The surface that this antibody Fv covered was a mostly helical face of an HPt domain-containing protein from Bacteroidota. It offered aromatic and aliphatic side chains, a cluster of histidines and lysines, and several glutamates. All structures and binding outcomes described here were predicted by computation, and none was backed by experiment.

Target sequence: MEQPNLNYIKELSGGDAGFEKKLIGVVQTELPQEIAEYEGNMNDSAFAKAAENVHKIKHKLGIVGLEKGYELAIAYEDELKEGKSTLKEEFDSILTAVIHFIKDL

Starting design: VH: EVQLVQSGAEVKKPGASVKVSCKASGYTFTKYAMSWVRQAPGQRLEWMGYIYPKSGKTKYNEKFTGRVTITRDTSASTAYMELSSLRSEDTAVYYCARHLGKSFYGPVNAFAYWGQGTLVTVSS VL: DIQMTQSPSSLSASVGDRVTITCRASQDIDGYLNWYQQKPGKAPKLLLYYADNLQSGVPSRFSGSGSGTDYTLTISSLQPEDFATYFCQQSDDYPLTFGGGTKVEIK

Structure prediction before any mutation:
Amino acid sequence: MEQPNLNYIKELSGGDAGFEKKLIGVVQTELPQEIAEYEGNMNDSAFAKAAENVHKIKHKLGIVGLEKGYELAIAYEDELKEGKSTLKEEFDSILTAVIHFIKDL
Amino acid sequence: EVQLVQSGAEVKKPGASVKVSCKASGYTFTKYAMSWVRQAPGQRLEWMGYIYPKSGKTKYNEKFTGRVTITRDTSASTAYMELSSLRSEDTAVYYCARHLGKSFYGPVNAFAYWGQGTLVTVSS
Amino acid sequence: DIQMTQSPSSLSASVGDRVTITCRASQDIDGYLNWYQQKPGKAPKLLLYYADNLQSGVPSRFSGSGSGTDYTLTISSLQPEDFATYFCQQSDDYPLTFGGGTKVEIK
Repeated sequence: MEQPNLNYIKELSGGDAGFEKKLIGVVQTELPQEIAEYEGNMNDSAFAKAAENVHKIKHKLGIVGLEKGYELAIAYEDELKEGKSTLKEEFDSILTAVIHFIKDL
Repeated sequence: EVQLVQSGAEVKKPGASVKVSCKASGYTFTKYAMSWVRQAPGQRLEWMGYIYPKSGKTKYNEKFTGRVTITRDTSASTAYMELSSLRSEDTAVYYCARHLGKSFYGPVNAFAYWGQGTLVTVSS
Repeated sequence: DIQMTQSPSSLSASVGDRVTITCRASQDIDGYLNWYQQKPGKAPKLLLYYADNLQSGVPSRFSGSGSGTDYTLTISSLQPEDFATYFCQQSDDYPLTFGGGTKVEIK
């Protein structure tokens, strides 16, 4: 089972603790707000707007090392643009895991 | 110490194909995505596609769909770009460029290291 | 495709001048923007990534700023070796796209 982690951030930073801290901070600050907006748009069945939220969220999934989660988010973004939401439960479960992970940082 | 060394200049006629090589050294070839980017004389850089050498997974700019093929030989630490059905507007310098991070996902798909470039001239 | 518009297309400045180059994306790219320097006959060189992070070995006179659709590269004190063309590139969505370039000429 794939788990969120800091391996990608550490690779990008190349040992620069300042950049690592900055990137972690960006995720901790922005991701909860993006998720809240995503949930609001899904509650309103505004799937096109929700796809825009998923676009931003997927980059943060990649940043926290979720390669399979990133691939799922690509498919989910595409289906939301078509008015479909068949991947919602799986996507939401990934969001739950990531939120728990970033709070422990 | 990262080096990307490309094959030499080529002169081609319209309708031909060209295959440019890019030999990597100074890092673990299979761990970083490699893009191909071209620049026609006086024009902006144009991304053609990437390969992730570990899996061989590719992604292409749709502008080149059907004409570009990107491959690699992991035992030789070498990436290849083949462009078919050449036209005069394909005259350009073609670069290989290694991505900054080990993943081609996420916010920093920057091109940290570049080959020296390969001039491909297409003339009748 | 995300279109990248740079301005100015060229400029002339003296050694020691502060130079500012702008790049506008056709949509919000959320800071996923990189800057390159290219000298005639040479491959591009990465200067900055993720809008404002300096690549290793790049002088501190280069800096970046911006968010959303609008981004800026600044050279705080232009040096003779900074004569080059500068390109922005977005990495928010595929295909990856580059700006048209800004040619910086030394007076």

Binder residues carry the prefix H: or L: for the heavy or light chain, and target residues carry none. Numbering is sequential along each chain, without an antibody numbering scheme. Each mutant was made from and compared with the current lead, initially the starting design.

The H:Pro107His mutant's predicted grip on the target was far looser than before. This CDR-H3 proline had rested against Tyr8 and Ile63. The mutant could not be placed reliably, so its contacts were unknown, but a larger, polar ring probably suited that hydrophobic spot poorly.

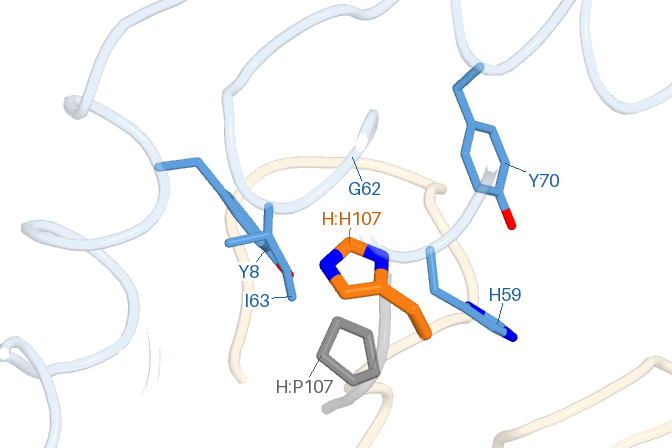
H:Pro107His near Tyr8, His59 and Ile63, with the old side chain in gray, the new one in orange and target residues in blue. These views use one predicted model apiece and draw its polar contacts as dashes; a bond that most other predictions lack is treated as absent in the text.

L:Asp30Arg yielded a binder predicted to hold the target far less firmly than the current lead. The CDR-L1 aspartate had formed a salt bridge with Lys60, despite lying near Glu30 and Glu34. Arginine gave no dependable pose. Its positive charge might have suited the glutamates, but would have opposed the lysine.

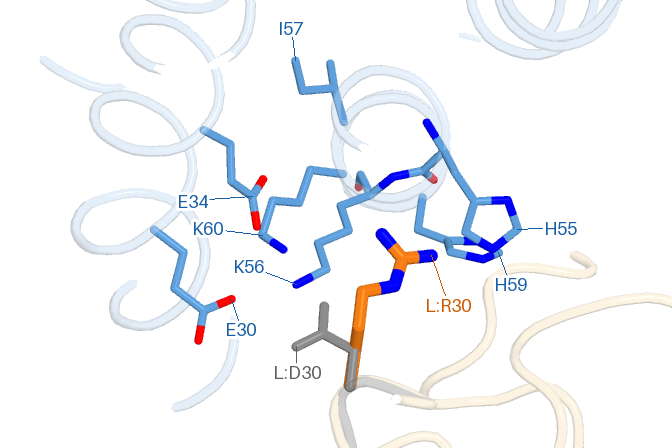
L:Asp30Arg laid onto the earlier design's pose, near Glu30, Glu34, Lys56 and Lys60.

After H:Val108His, modelled binding appeared greatly reduced. The valine, in CDR-H3, had made a hydrophobic contact with Leu12. No trustworthy arrangement emerged for the mutant, and histidine may have been too bulky or polar to take the valine's place.

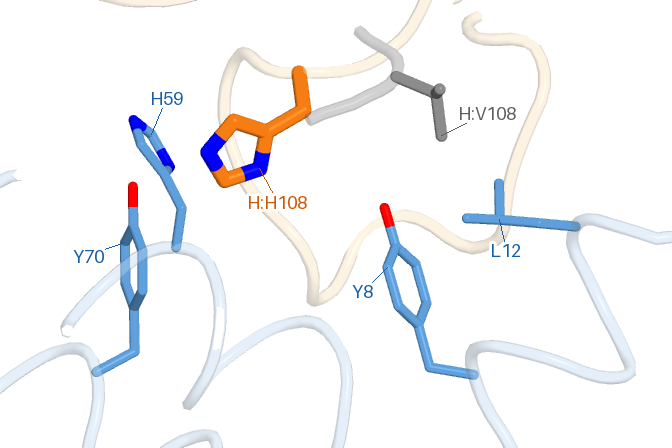
H:Val108His superimposed on the earlier design's pose, near Tyr8 and Leu12.

The prediction placed L:Asp92Arg far below the current lead. This CDR-L3 aspartate had lain against His55 and hydrogen-bonded to both His55 and His59, through side chain and backbone. The mutant's placement was uncertain, but a long, positive side chain plausibly disrupted that network.

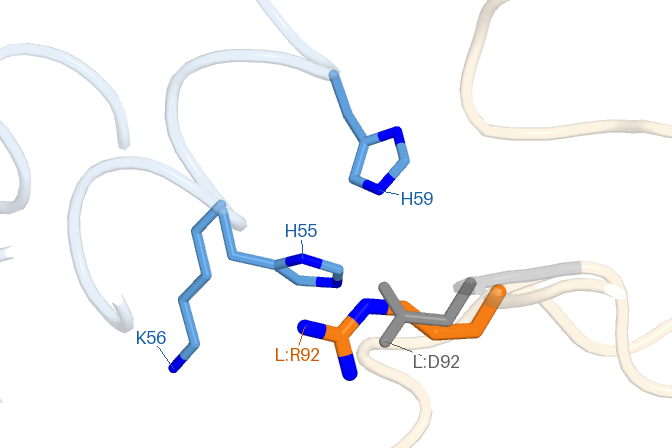
L:Asp92Arg beside His55, Lys56 and His59.

The H:Gly106Tyr mutant was predicted to engage the target about as strongly as the current lead did. The CDR-H3 glycine had only grazed Tyr8 and Tyr70. Tyrosine packed against Tyr8, but H:Ser103 lost its own contact with that ring, suggesting an even trade. Glycine was retained.

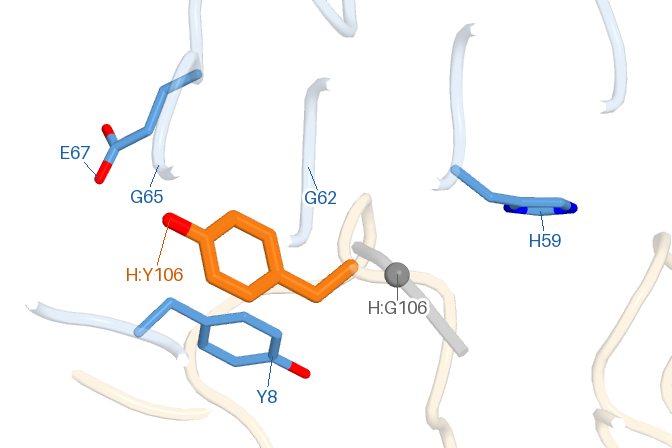
H:Gly106Tyr with Tyr8, His59, Gly62 and Glu67.

With L:Asp92Gln, the computed grip was far looser than before. No reliable pose showed what became of the bonds to His55 and His59. Glutamine can form hydrogen bonds, yet like arginine it fared badly, which suggested that the histidines favored aspartate's negative charge, its short reach, or both.

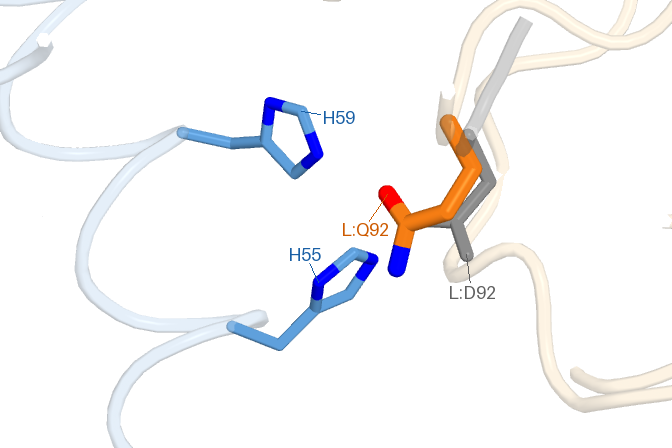
L:Asp92Gln beside His55 and His59.

L:Asp30Trp produced a binder expected to grip far less firmly than the current lead. The mutation removed the charge that had paired with Lys60, and the complex could not be modelled with confidence. A large indole was probably a poor match for such charged surroundings.

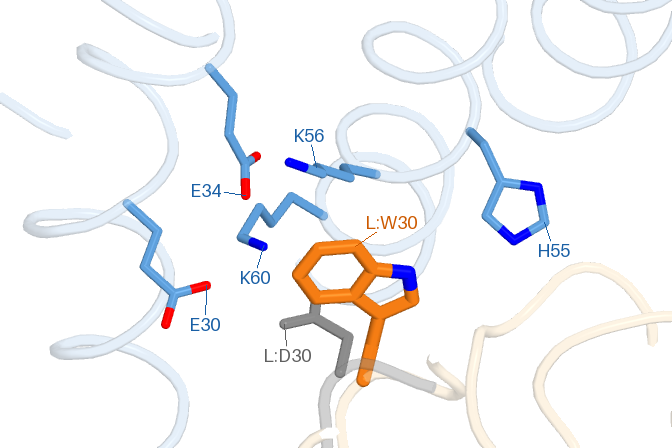
L:Asp30Trp among Glu30, Glu34, Lys56 and Lys60.

Following L:Asp28Tyr, predicted binding appeared reduced. This CDR-L1 aspartate had made a salt bridge with Lys56, which a neutral tyrosine could not reproduce. Losing the ion pair was a likely cause, although the mutant's position on the target remained unresolved.

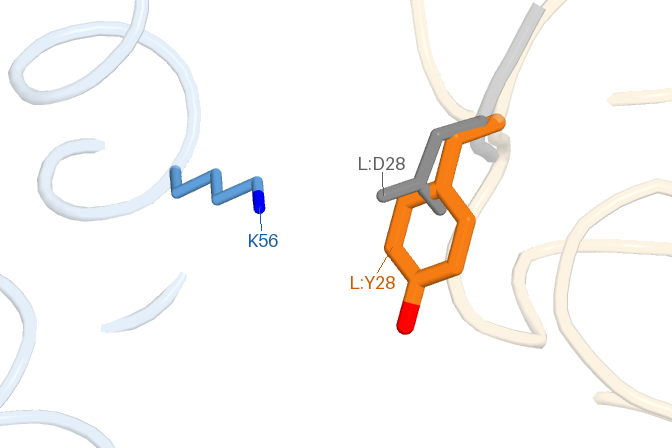
L:Asp28Tyr beside Lys56.

The calculation put L:Asp52Trp above the current lead. In CDR-L2, a salt bridge to Lys22 gave way to packing against both Phe19 and Lys22, whose ring and long hydrocarbon stem offer an indole suitable surfaces. Meanwhile, framework residue L:Tyr49 left Phe19 to pack against Leu12 and hydrogen-bond to its backbone. Either change could have contributed, and the mutant became the current lead.

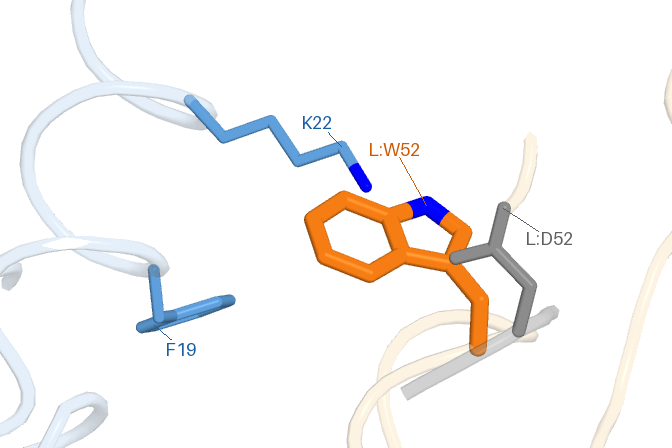
L:Asp52Trp with Phe19 and Lys22.

The H:Phe104Tyr mutant engaged the target more strongly in the model than the current lead did. The CDR-H3 phenylalanine had made no consistent contact, whereas tyrosine hydrogen-bonded to Glu67 and Glu71 and lay against Glu67. L:Tyr49 also regained Phe19. The added hydroxyl probably gave the ring a way to engage this acidic patch, and the mutation was carried forward alongside L:Asp52Trp.

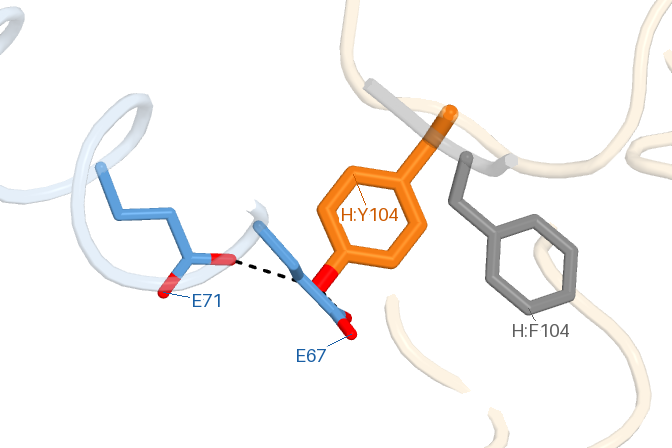
H:Phe104Tyr with Glu67 and Glu71.

The H:Gly101Val mutant's predicted grip was tighter than before. Where the CDR-H3 glycine had merely brushed Leu12, valine nestled against Tyr8, Glu11 and Leu12, and H:Lys102 gained a backbone hydrogen bond to Glu11. Filling this space with a compact hydrophobic group apparently outweighed two lost contacts, H:Leu100 with Leu12 and L:Tyr49 with Phe19. The mutation joined the other two in the current lead.

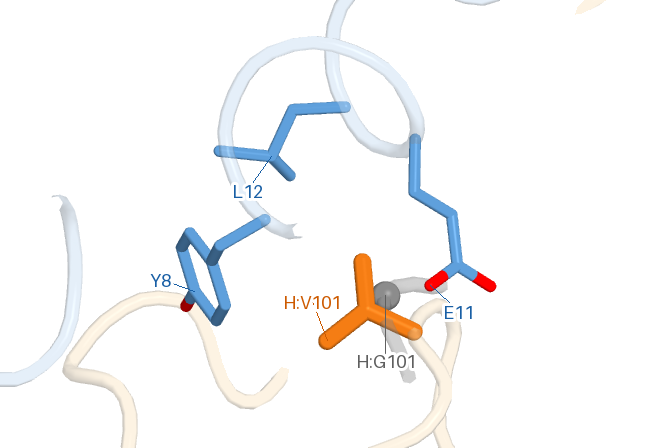
H:Gly101Val with Tyr8, Glu11 and Leu12.

L:Asn53Phe yielded a binder predicted to hold on about as firmly as the current lead. Both the old and the new side chain at this CDR-L2 position touched Phe19, but in the mutant L:Tyr50 and L:Trp52 no longer did. The added ring seemed to compete with its neighbors for one surface, and it was not kept.

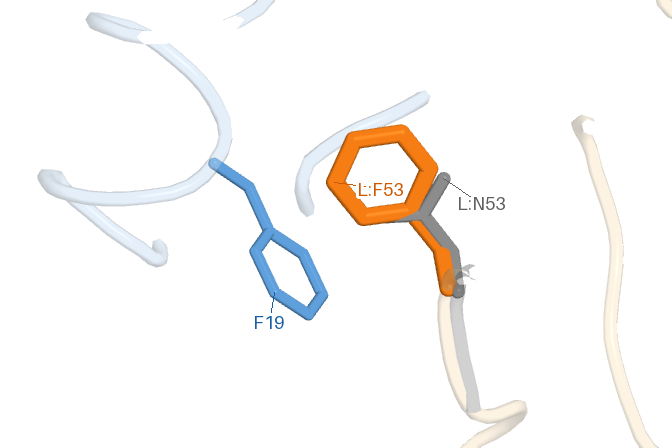
L:Asn53Phe beside Phe19.

After the reversion L:Trp52Asp, computed binding appeared essentially unchanged. The tryptophan's packing against Phe19 and Lys22 disappeared, the salt bridge to Lys22 returned, and L:Tyr49 touched Phe19 again. With the two heavy-chain mutations present, these arrangements seemed comparable, so tryptophan's earlier advantage may have depended on its background. The current lead kept L:Trp52.

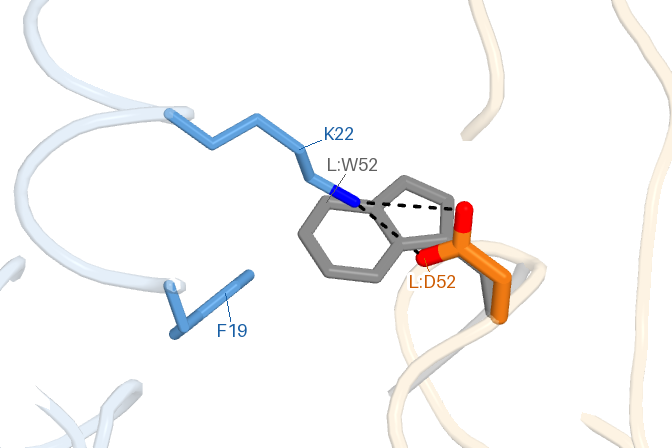
L:Trp52Asp with Phe19 and Lys22.

Tried again in this newer background, L:Asp30Trp ranked far below the current lead in the prediction. The aspartate no longer bridged to Lys60 and still sat near Glu34, so it had looked dispensable. Tryptophan, however, leaned on Lys56, and the salt bridge between L:Asp28 and that lysine vanished. The ring apparently gained its contact at the cost of a more valuable one.

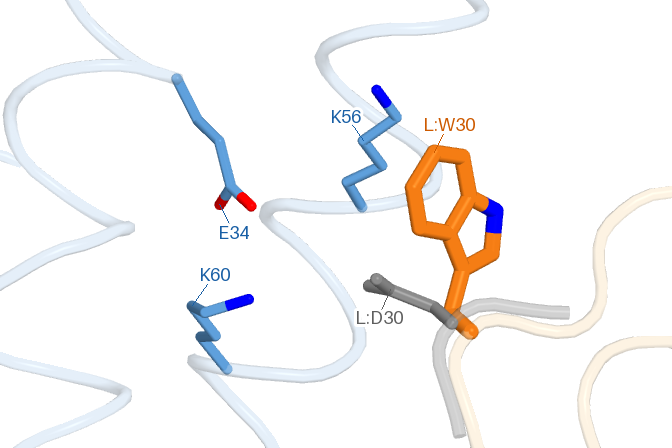
L:Asp30Trp near Glu34, Lys56 and Lys60.

The L:Asp30Tyr mutant was predicted to engage the target far less strongly than the current lead did. Tyrosine likewise removed the like charge near Glu34 and settled against Lys56, again with loss of the L:Asp28 salt bridge. The backbone hydrogen bond from L:Asp92 to His55 went too. Every replacement tried here was large and lacked negative charge, so the effects of size and charge could not be separated.

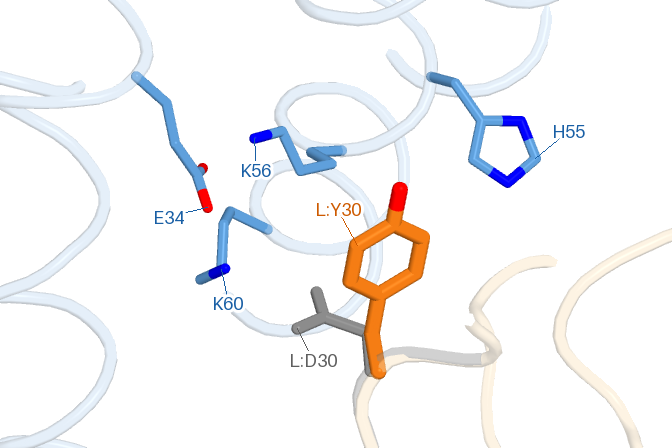
L:Asp30Tyr near Glu34, His55, Lys56 and Lys60.

With H:Pro107Gly, the modelled grip was looser than before. In the current lead, proline packed against Tyr8, His59 and Ile63, while glycine offered only a backbone hydrogen bond to His59. Taken with the histidine mutant, this suggested that the site favored proline's compact nonpolar ring, and perhaps the stiffness it lent the loop.

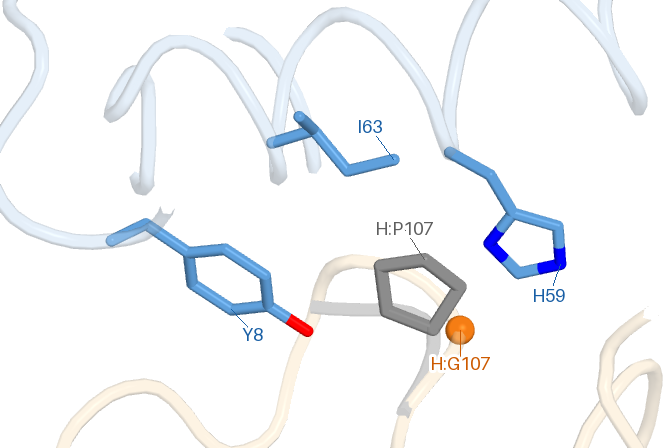
H:Pro107Gly with Tyr8, His59 and Ile63.

H:Gly106Ser gave a binder expected to grip less firmly than the current lead. Glycine had only skimmed Tyr8, Gly62 and Tyr70, whereas serine packed against Tyr8 and hydrogen-bonded to it. However, H:Tyr104 lost its hydrogen bond and packing with Glu67, and H:Tyr32 lost its bond to Glu11. As with tyrosine at this position, a local gain came with losses elsewhere, which this time seemed to outweigh it.

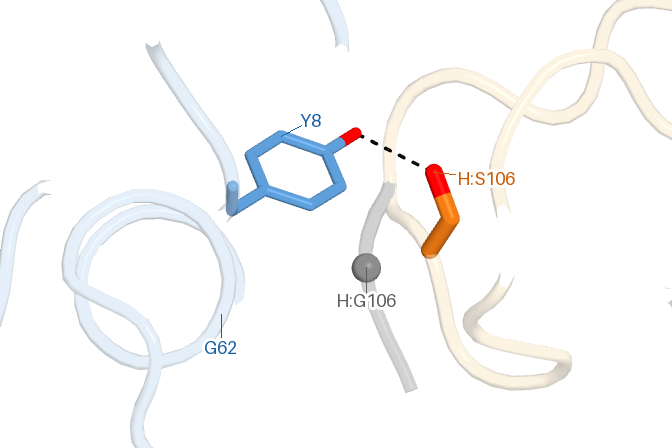
H:Gly106Ser beside Tyr8 and Gly62.

After H:Tyr32Asn, predicted binding appeared much the same. The CDR-H1 tyrosine had hydrogen-bonded to Glu11, and the shorter asparagine made no lasting contact with the target. That bond seemed to matter little, perhaps because H:Val101 and H:Lys102 also engaged Glu11. The mutation was not carried forward.

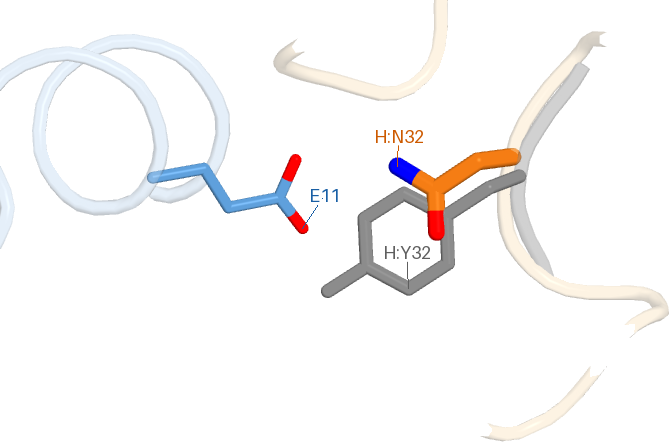
H:Tyr32Asn near Glu11.

The best design overall was H:Gly101Val + H:Phe104Tyr + L:Asp52Trp. Its interface was modelled with confidence, and its predicted binding was far better than that of the starting design.

Final design: VH: EVQLVQSGAEVKKPGASVKVSCKASGYTFTKYAMSWVRQAPGQRLEWMGYIYPKSGKTKYNEKFTGRVTITRDTSASTAYMELSSLRSEDTAVYYCARHLVKSYYGPVNAFAYWGQGTLVTVSS VL: DIQMTQSPSSLSASVGDRVTITCRASQDIDGYLNWYQQKPGKAPKLLLYYAWNLQSGVPSRFSGSGSGTDYTLTISSLQPEDFATYFCQQSDDYPLTFGGGTKVEIK

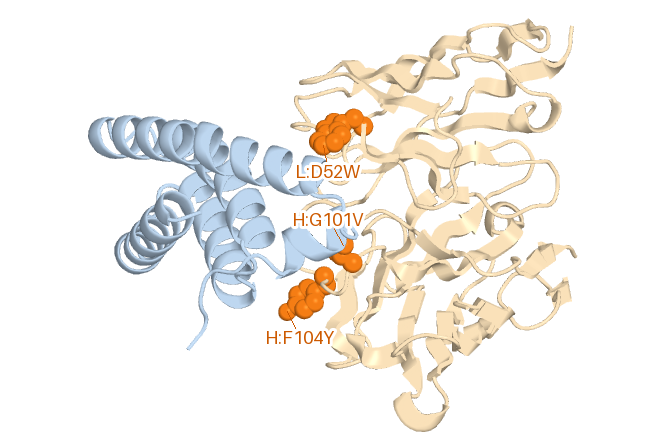
The whole final complex, with the target in pale blue, the binder in pale orange and side chains that differ from the start as orange spheres.

Against this target, the predictions favored compact nonpolar side chains in CDR-H3, with H:Val101, H:Pro107 and H:Val108 together covering Tyr8, Leu12 and Ile63. They also favored a hydrogen-bonding aromatic, H:Tyr104, facing Glu67. On the light chain, they called for short acidic residues along the lysine and histidine cluster: L:Asp28 at Lys56, L:Asp30 beside it, and L:Asp92 at His55 and His59. The patch around Phe19 and Lys22 was more tolerant, ultimately accepting either L:Trp52 or L:Asp52.

The changes to avoid, by the same predictions, were histidine in place of H:Pro107 or H:Val108, removal of the proline ring, and larger neutral or positive replacements for the aspartates along that cluster. H:Gly106 and L:Asn53 gained nothing from the larger side chains tried, whose contacts came at the expense of those made by other binder residues.